Reading a Minibinder Interface, Edit by Edit

A leucine in a loop, with a methionine and a glutamine just before it, marks this site on a DUF3828 domain-containing protein from Acinetobacter. A 91-residue minibinder lays its third helix against that loop, while its fourth faces nearby acidic residues.

Target: MIYHSKNTFKKIFLTTTILFSSSISFAEQCLSPQKLTEQMYKKHFSGRNDDVKPLASTSIQNLEKYLTKPLAKKIDNDNKCQTKTQMLCNLEFDILTDAQDSPEKPRYNITQISNTQVNVMISGVDYKKKITLKFAQENGCSKISDILYPTHQSLNHLLK

Starting binder: DEHYDDFIRFLRRLFHGVHSRAFREAFAALEEAARDYQRDDDDQDRRHLKRRMRFLLRKLFDLADDHDGHHVSPRNRRTARRLLRELERAR

Structure prediction before any mutation:
Amino acid sequence: MIYHSKNTFKKIFLTTTILFSSSISFAEQCLSPQKLTEQMYKKHFSGRNDDVKPLASTSIQNLEKYLTKPLAKKIDNDNKCQTKTQMLCNLEFDILTDAQDSPEKPRYNITQISNTQVNVMISGVDYKKKITLKFAQENGCSKISDILYPTHQSLNHLLK
Amino acid sequence: DEHYDDFIRFLRRLFHGVHSRAFREAFAALEEAARDYQRDDDDQDRRHLKRRMRFLLRKLFDLADDHDGHHVSPRNRRTARRLLRELERAR
Repeated sequence: MIYHSKNTFKKIFLTTTILFSSSISFAEQCLSPQKLTEQMYKKHFSGRNDDVKPLASTSIQNLEKYLTKPLAKKIDNDNKCQTKTQMLCNLEFDILTDAQDSPEKPRYNITQISNTQVNVMISGVDYKKKITLKFAQENGCSKISDILYPTHQSLNHLLK
Repeated sequence: DEHYDDFIRFLRRLFHGVHSRAFREAFAALEEAARDYQRDDDDQDRRHLKRRMRFLLRKLFDLADDHDGHHVSPRNRRTARRLLRELERAR
């Protein structure tokens, strides 16, 4: 009877683990909604007195760093519309500030509300606006899927 | 019109020394759009002309930024946009 116990110990259930879970390492390149928002606004305001272009006027590749592909595509299409018509199309304001002019002495405060929402309070001389960023998962990373302005308009709705 | 003159005169001072062909064409287009805006009574036409004037002003800033040795301060950009808004609100 006891010689059966030696055969029982030869079961090899544990060798198949997970040691291959190293495939998860790609996720370490994703920023949280808070950090993505901080990076985006830091870049936006870092060179406002220099030749840093507004986010909405940048390439689709640069838009996709922060935005979901569907939203980035809508903005890129609006850029193409402006080039073709030589007039503003749907976007008549800065998508990150809801302003036509850069605020003087701008400050911003970023507050993550949830995994899908970040609030940005932008203030300056005679300027105060709350911008709401909505987030969705795209290829395992959080990206901005919509922007809500104080007028209750969404960026997706404005872009049609 | 005083608003048209104020706007265009300020822009000529602001962009002094910018000589590219693309810049001259965009500036001429902005002058024409602003004149048409002042003469047009139709609300839809005026809305389209606003979008055109705002685009052309942005294009002028972009073209000036690309011009070696030229820099437009944020204060001057705000002043130009304010003068455009004053023109847009004037009759």

Every structure and outcome here is computed, and none has been confirmed by experiment. Each mutant is built from, and compared with, the working design, meaning the best so far. Edited residues belong to the binder, and the partners they touch belong to the target.

Problem: Phe55 in helix 3 rests against target Gln82, Gln86, Met87 and Leu88, while Arg58 grazes Ser57, Gln82 and Leu88. What does F55T + R58Q do?

Solution: Predicted affinity decreases sharply, and the binder cannot be placed reliably. Losing the broad aromatic contact is the likelier cause, though the edits are not separated.

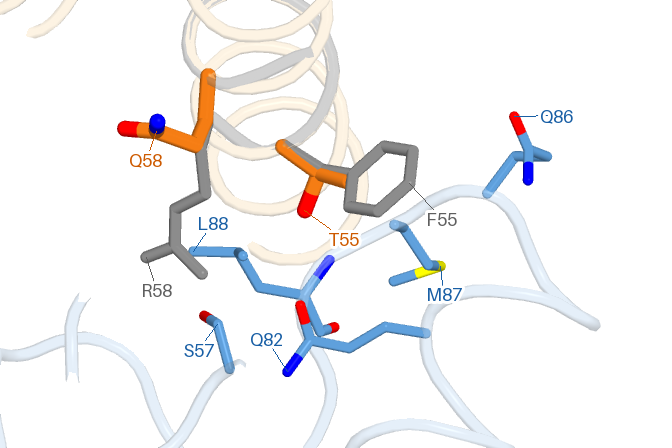
F55T + R58Q overlaid on the earlier pose near Gln82, Gln86, Met87 and Leu88, with old side chains gray, new ones orange and target residues blue. Throughout, dashed lines are the polar contacts of just the one model drawn; a bond that most other predictions lack is treated as absent in the text.

Problem: Asp62 in helix 3 has no steady partner, and Pro74 in helix 4 touches target Asn49. How does D62E + P74Q fare?

Solution: Predicted affinity is about unchanged, so the edits are dropped. Glu62 remains unpartnered, and Gln74 adds a hydrogen bond to the Asn49 backbone without evident benefit.

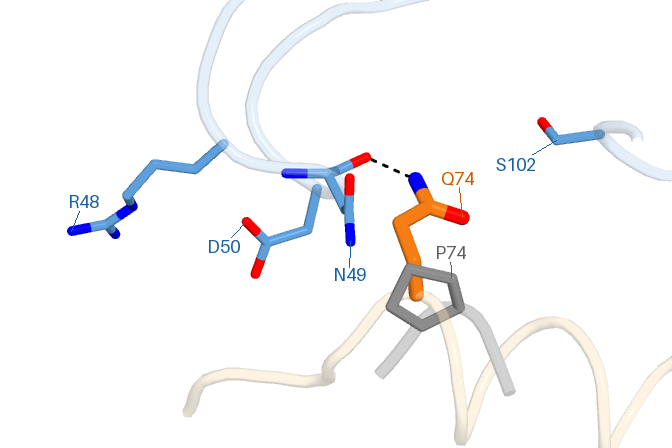
P74Q beside target Arg48, Asn49, Asp50 and Ser102.

Problem: Arg52 in helix 3 hydrogen-bonds to the backbone of target Gln86, and Pro74 meets Asn49. What follows from R52L + P74L?

Solution: The pair is predicted to diminish binding greatly, leaving no dependable pose. A leucine side chain cannot donate arginine's hydrogen bond, which may matter, but replacing the proline could also contribute.

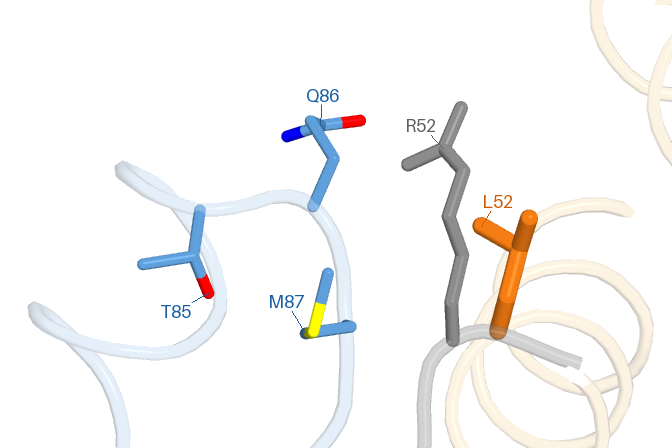
R52L beside target Thr85, Gln86 and Met87.

Problem: Arg51 in helix 3 lies against target Met87 and Leu88, bonds to Leu88 backbone to backbone, and forms a salt bridge with Glu92. Phe55 covers the same loop. What about R51A + F55L?

Solution: Predicted affinity decreases steeply, and no trustworthy arrangement emerges. Shrinking both side chains probably removes too much packing around Met87 and Leu88.

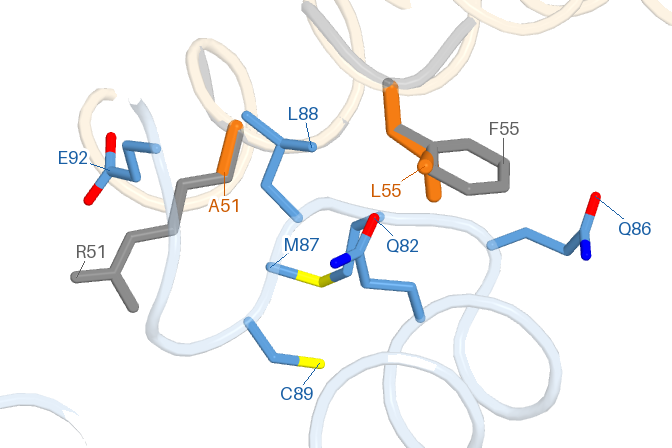
R51A + F55L overlaid on the earlier pose near target Gln86, Met87, Leu88 and Glu92.

Problem: Arg54 in helix 3 touches target Leu88 and pairs with Glu92, while Arg85 in helix 4 pairs with Asp101. Where does R54H + R85K lead?

Solution: Predicted affinity holds roughly level, and the working design stays. His54 still touches Leu88, and Lys85 hydrogen-bonds to Gln100. Both salt bridges disappear, suggesting that they are dispensable here.

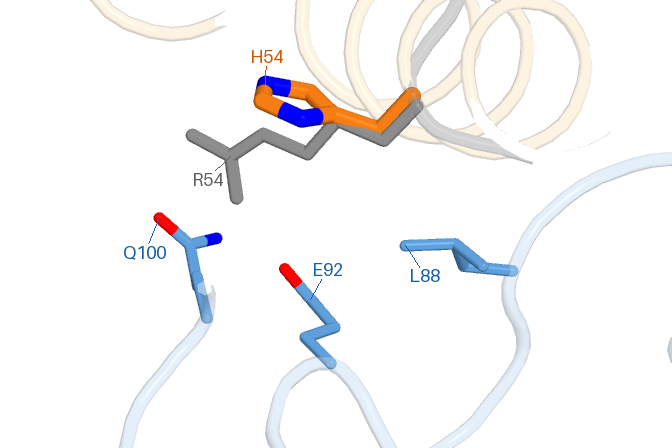
R54H beside target Leu88, Glu92 and Gln100.

Problem: In helix 3, His48 leans on target Met87 and Lys59 hydrogen-bonds to Gln86. What comes of H48Y + K59S?

Solution: This mutant is predicted to diminish binding. Tyr48 keeps the Met87 contact, but Ser59 has no steady partner. Serine may be too short to reach Gln86, although the tyrosine could share the blame.

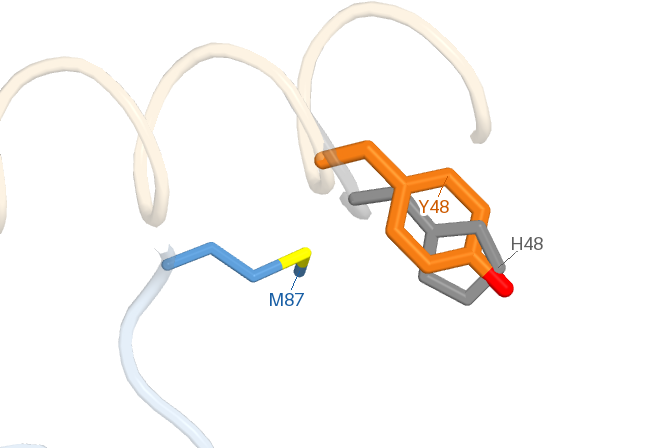
H48Y beside target Met87.

Problem: Phe55 sits among target Gln82, Gln86, Met87 and Leu88, and Pro74 against Asn49. How does F55Y + P74R compare?

Solution: Predicted affinity increases, and this becomes the working design. Tyr55 retains the ring's contacts and adds a hydrogen bond to Gln86. Arg74 meets target Asp50 with a backbone hydrogen bond. Elsewhere, binder Arg77 bonds to the Asp50 backbone, while binder Arg51 loses its Glu92 salt bridge. The added hydroxyl, the positive charge near an acidic stretch, or both may explain the gain.

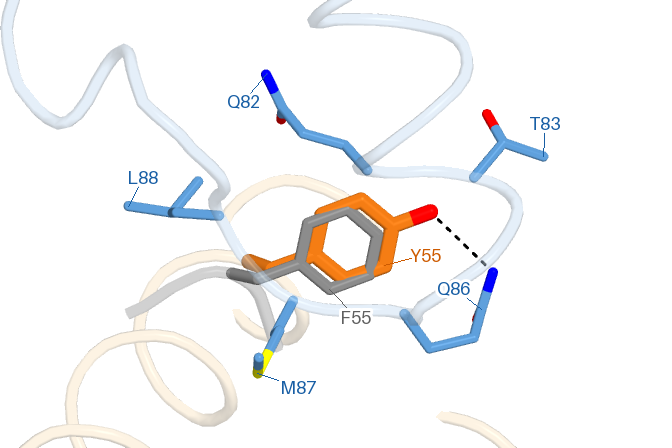
F55Y among target Gln82, Gln86, Met87 and Leu88.

Problem: Arg51 touches target Met87, Leu88 and Glu92 and hydrogen-bonds to the Leu88 backbone, while Arg74 meets Asp50. What does R51F + R74F bring?

Solution: A large decrease in predicted affinity. Both rings keep the packing and main-chain bonds, and Phe74 also reaches Ser102, but Arg51's side-chain bond to Leu88 is gone. Removing two positive charges near acidic residues is a plausible cause.

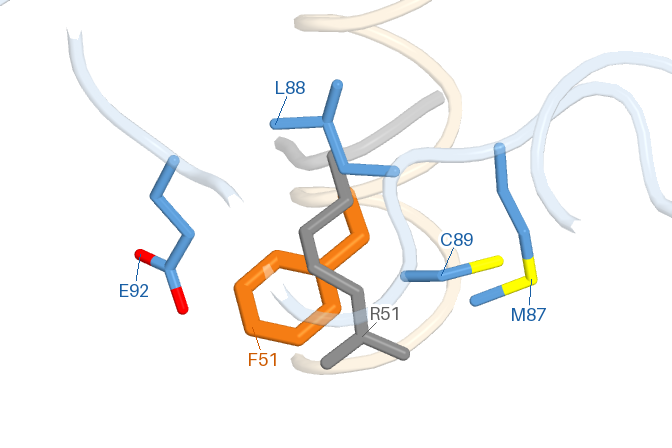
R51F beside target Met87, Leu88, Cys89 and Glu92.

Problem: With Arg51 against target Met87, Leu88 and Glu92, and Lys59 bonded to Gln86, what happens with R51W + K59M?

Solution: Predicted affinity decreases heavily, and the binder's placement becomes uncertain. Tryptophan may be too bulky here, and methionine cannot replace lysine's hydrogen bond.

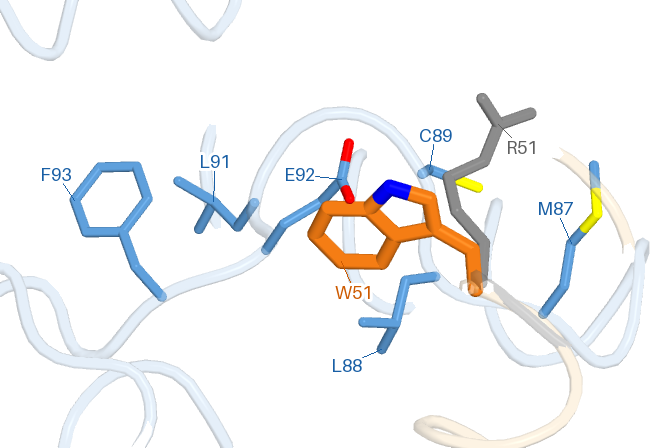
R51W overlaid on the earlier pose near target Met87, Leu88, Glu92 and Phe93.

Problem: Arg51 has those same partners, and Arg77 in helix 4 bonds to the backbone of target Asp50. What is the effect of R51Q + R77Q?

Solution: Predicted affinity scarcely moves, and neither edit is kept. Gln51 holds Met87 and Leu88 and hydrogen-bonds to Glu92, while Gln77 only brushes Asp50. A neutral hydrogen-bond donor apparently suffices at binder position 51.

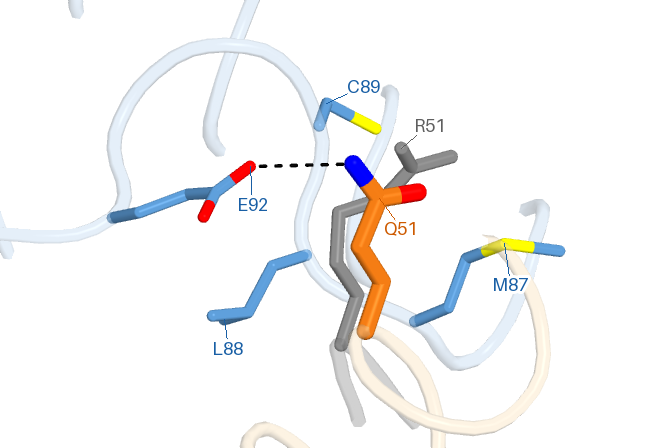
R51Q beside target Met87, Leu88 and Glu92.

Problem: Tyr55 covers target Gln82 and the loop from Gln86 to Leu88, and Arg77 bonds to Asp50. How does Y55G + R77H turn out?

Solution: It is predicted to diminish binding severely, with no credible pose. Glycine removes the ring and tends to loosen helices, making it the stronger suspect, especially as position 77 has tolerated glutamine.

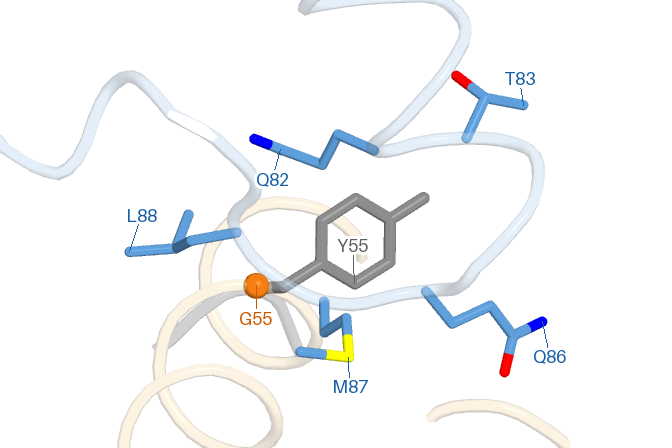
Y55G among target Gln82, Gln86, Met87 and Leu88.

Problem: Again Arg51 meets target Met87, Leu88 and Glu92, and Arg77 the Asp50 backbone. What should we expect of R51K + R77I?

Solution: The pair is predicted to boost binding and joins the working design. Lys51 keeps the packing and main-chain bond and restores the Glu92 salt bridge. Ile77 rests on target Asp51, and binder Asp65 and His71 now engage target Arg48. The gain may reflect this wider interface, so neither edit earns sole credit.

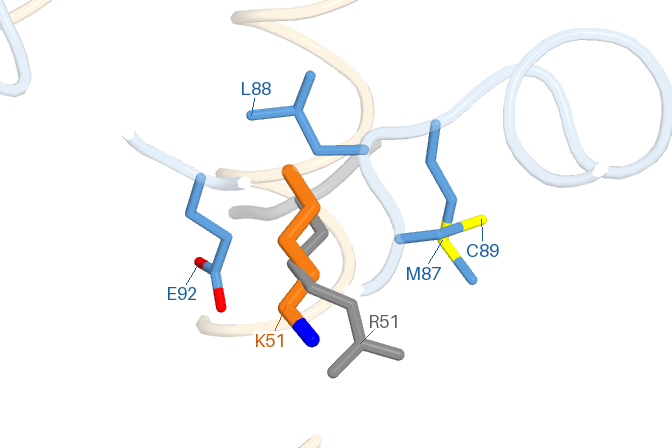
R51K beside target Met87, Leu88 and Glu92.

Problem: Ile77 touches target Asp51, which Arg81 in helix 4 holds through a salt bridge and a bond to its backbone. What does I77Y + R81H change?

Solution: Predicted affinity decreases. The pose shifts, with Tyr77 against target Val52 and Asp101, and His81 against Asp101. Binder Arg74 loses its salt bridges to Asp50 and Asp51, and binder Val72 its bond to Arg48. The new packing seems a poor trade for those polar links.

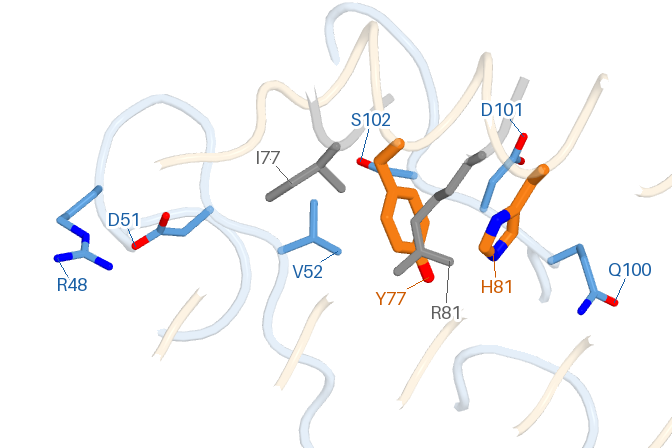
I77Y + R81H near target Asp51, Val52 and Asp101.

Problem: Arg52 and Tyr55 both bond to target Gln86 and touch Met87, and the ring also meets Gln82 and Leu88. What results from R52T + Y55N?

Solution: Predicted affinity decreases drastically, and no pose can be trusted. The shorter side chains probably cannot cover the loop, even though both can form hydrogen bonds.

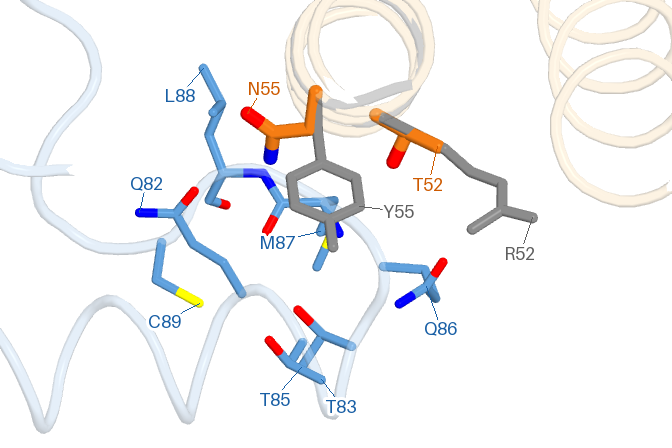
R52T + Y55N overlaid on the earlier pose near target Gln82, Gln86, Met87 and Leu88.

Problem: In a binder loop, Val72 makes a backbone hydrogen bond to target Arg48, which Ser73 just skims. What about V72M + S73A?

Solution: Predicted affinity is much the same, so the working design stands. Met72 keeps the bond, and Ala73 has no lasting contact. A main-chain bond presumably depends little on the side chain.

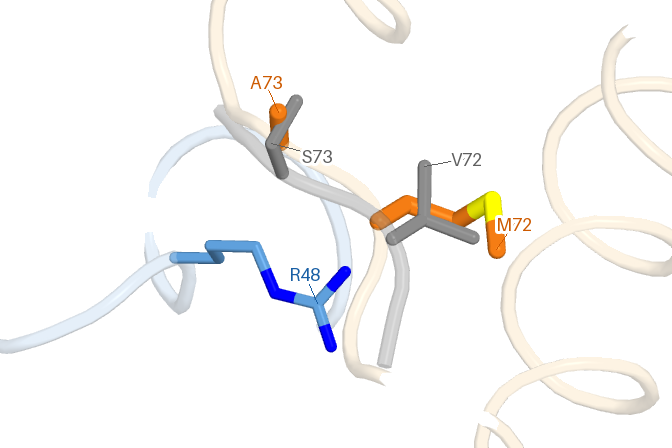
V72M + S73A beside target Arg48.

Problem: Phe61 in helix 3 grazes target Val52, and Arg81 grips target Asp51. How does F61H + R81H play out?

Solution: These edits are predicted to diminish binding. The binder shifts, His61 finds no steady partner, and His81 lies against Asp101. Binder Asp65 and His71 release target Arg48. Both mutants carrying R81H move and fare worse, which implicates the lost Asp51 pairing without isolating it.

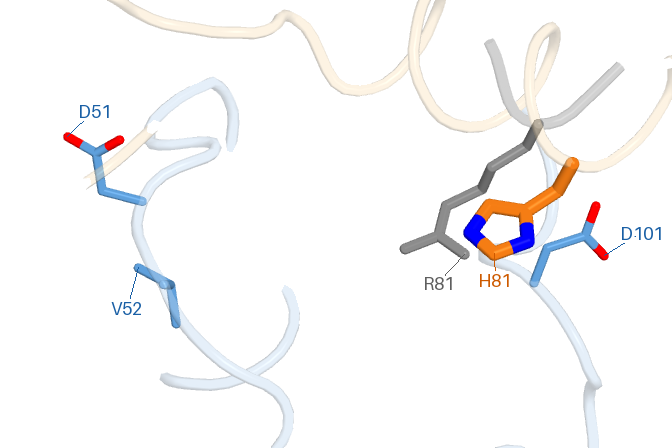
R81H near target Asp51, Val52 and Asp101.

The best design carries F55Y + P74R + R51K + R77I, with a confidently modelled interface and far higher predicted affinity than the start.

Final binder: DEHYDDFIRFLRRLFHGVHSRAFREAFAALEEAARDYQRDDDDQDRRHLKKRMRYLLRKLFDLADDHDGHHVSRRNIRTARRLLRELERAR

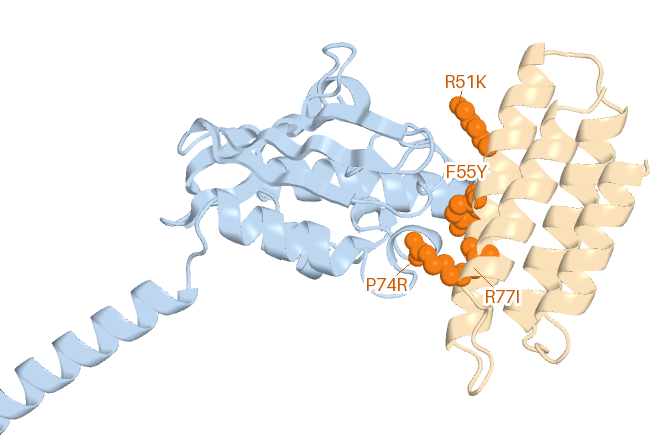
The final complex, with the target pale blue, the binder pale orange and the side chains changed from the start as orange spheres.

The predictions favor a binder that holds two patches. At the target loop from Gln86 to Leu88, helix 3 wants an aromatic ring at position 55, with tyrosine also offering a hydrogen bond. Position 51 suits a flexible polar side chain that reaches target Glu92, as lysine does in the best design. Binder Arg52 and Lys59 appear worth keeping for their bonds to Gln86.

At target Asp50 and Asp51, the predictions favor arginines at binder positions 74 and 81 with isoleucine at 77, while binder Asp65 and His71 meet target Arg48. They disfavor smaller, nonaromatic residues at binder position 55, large rings at 51, and replacing the long positive side chains at 52, 59 or 81. Since every edit is tested alongside another, each of these preferences remains an inference.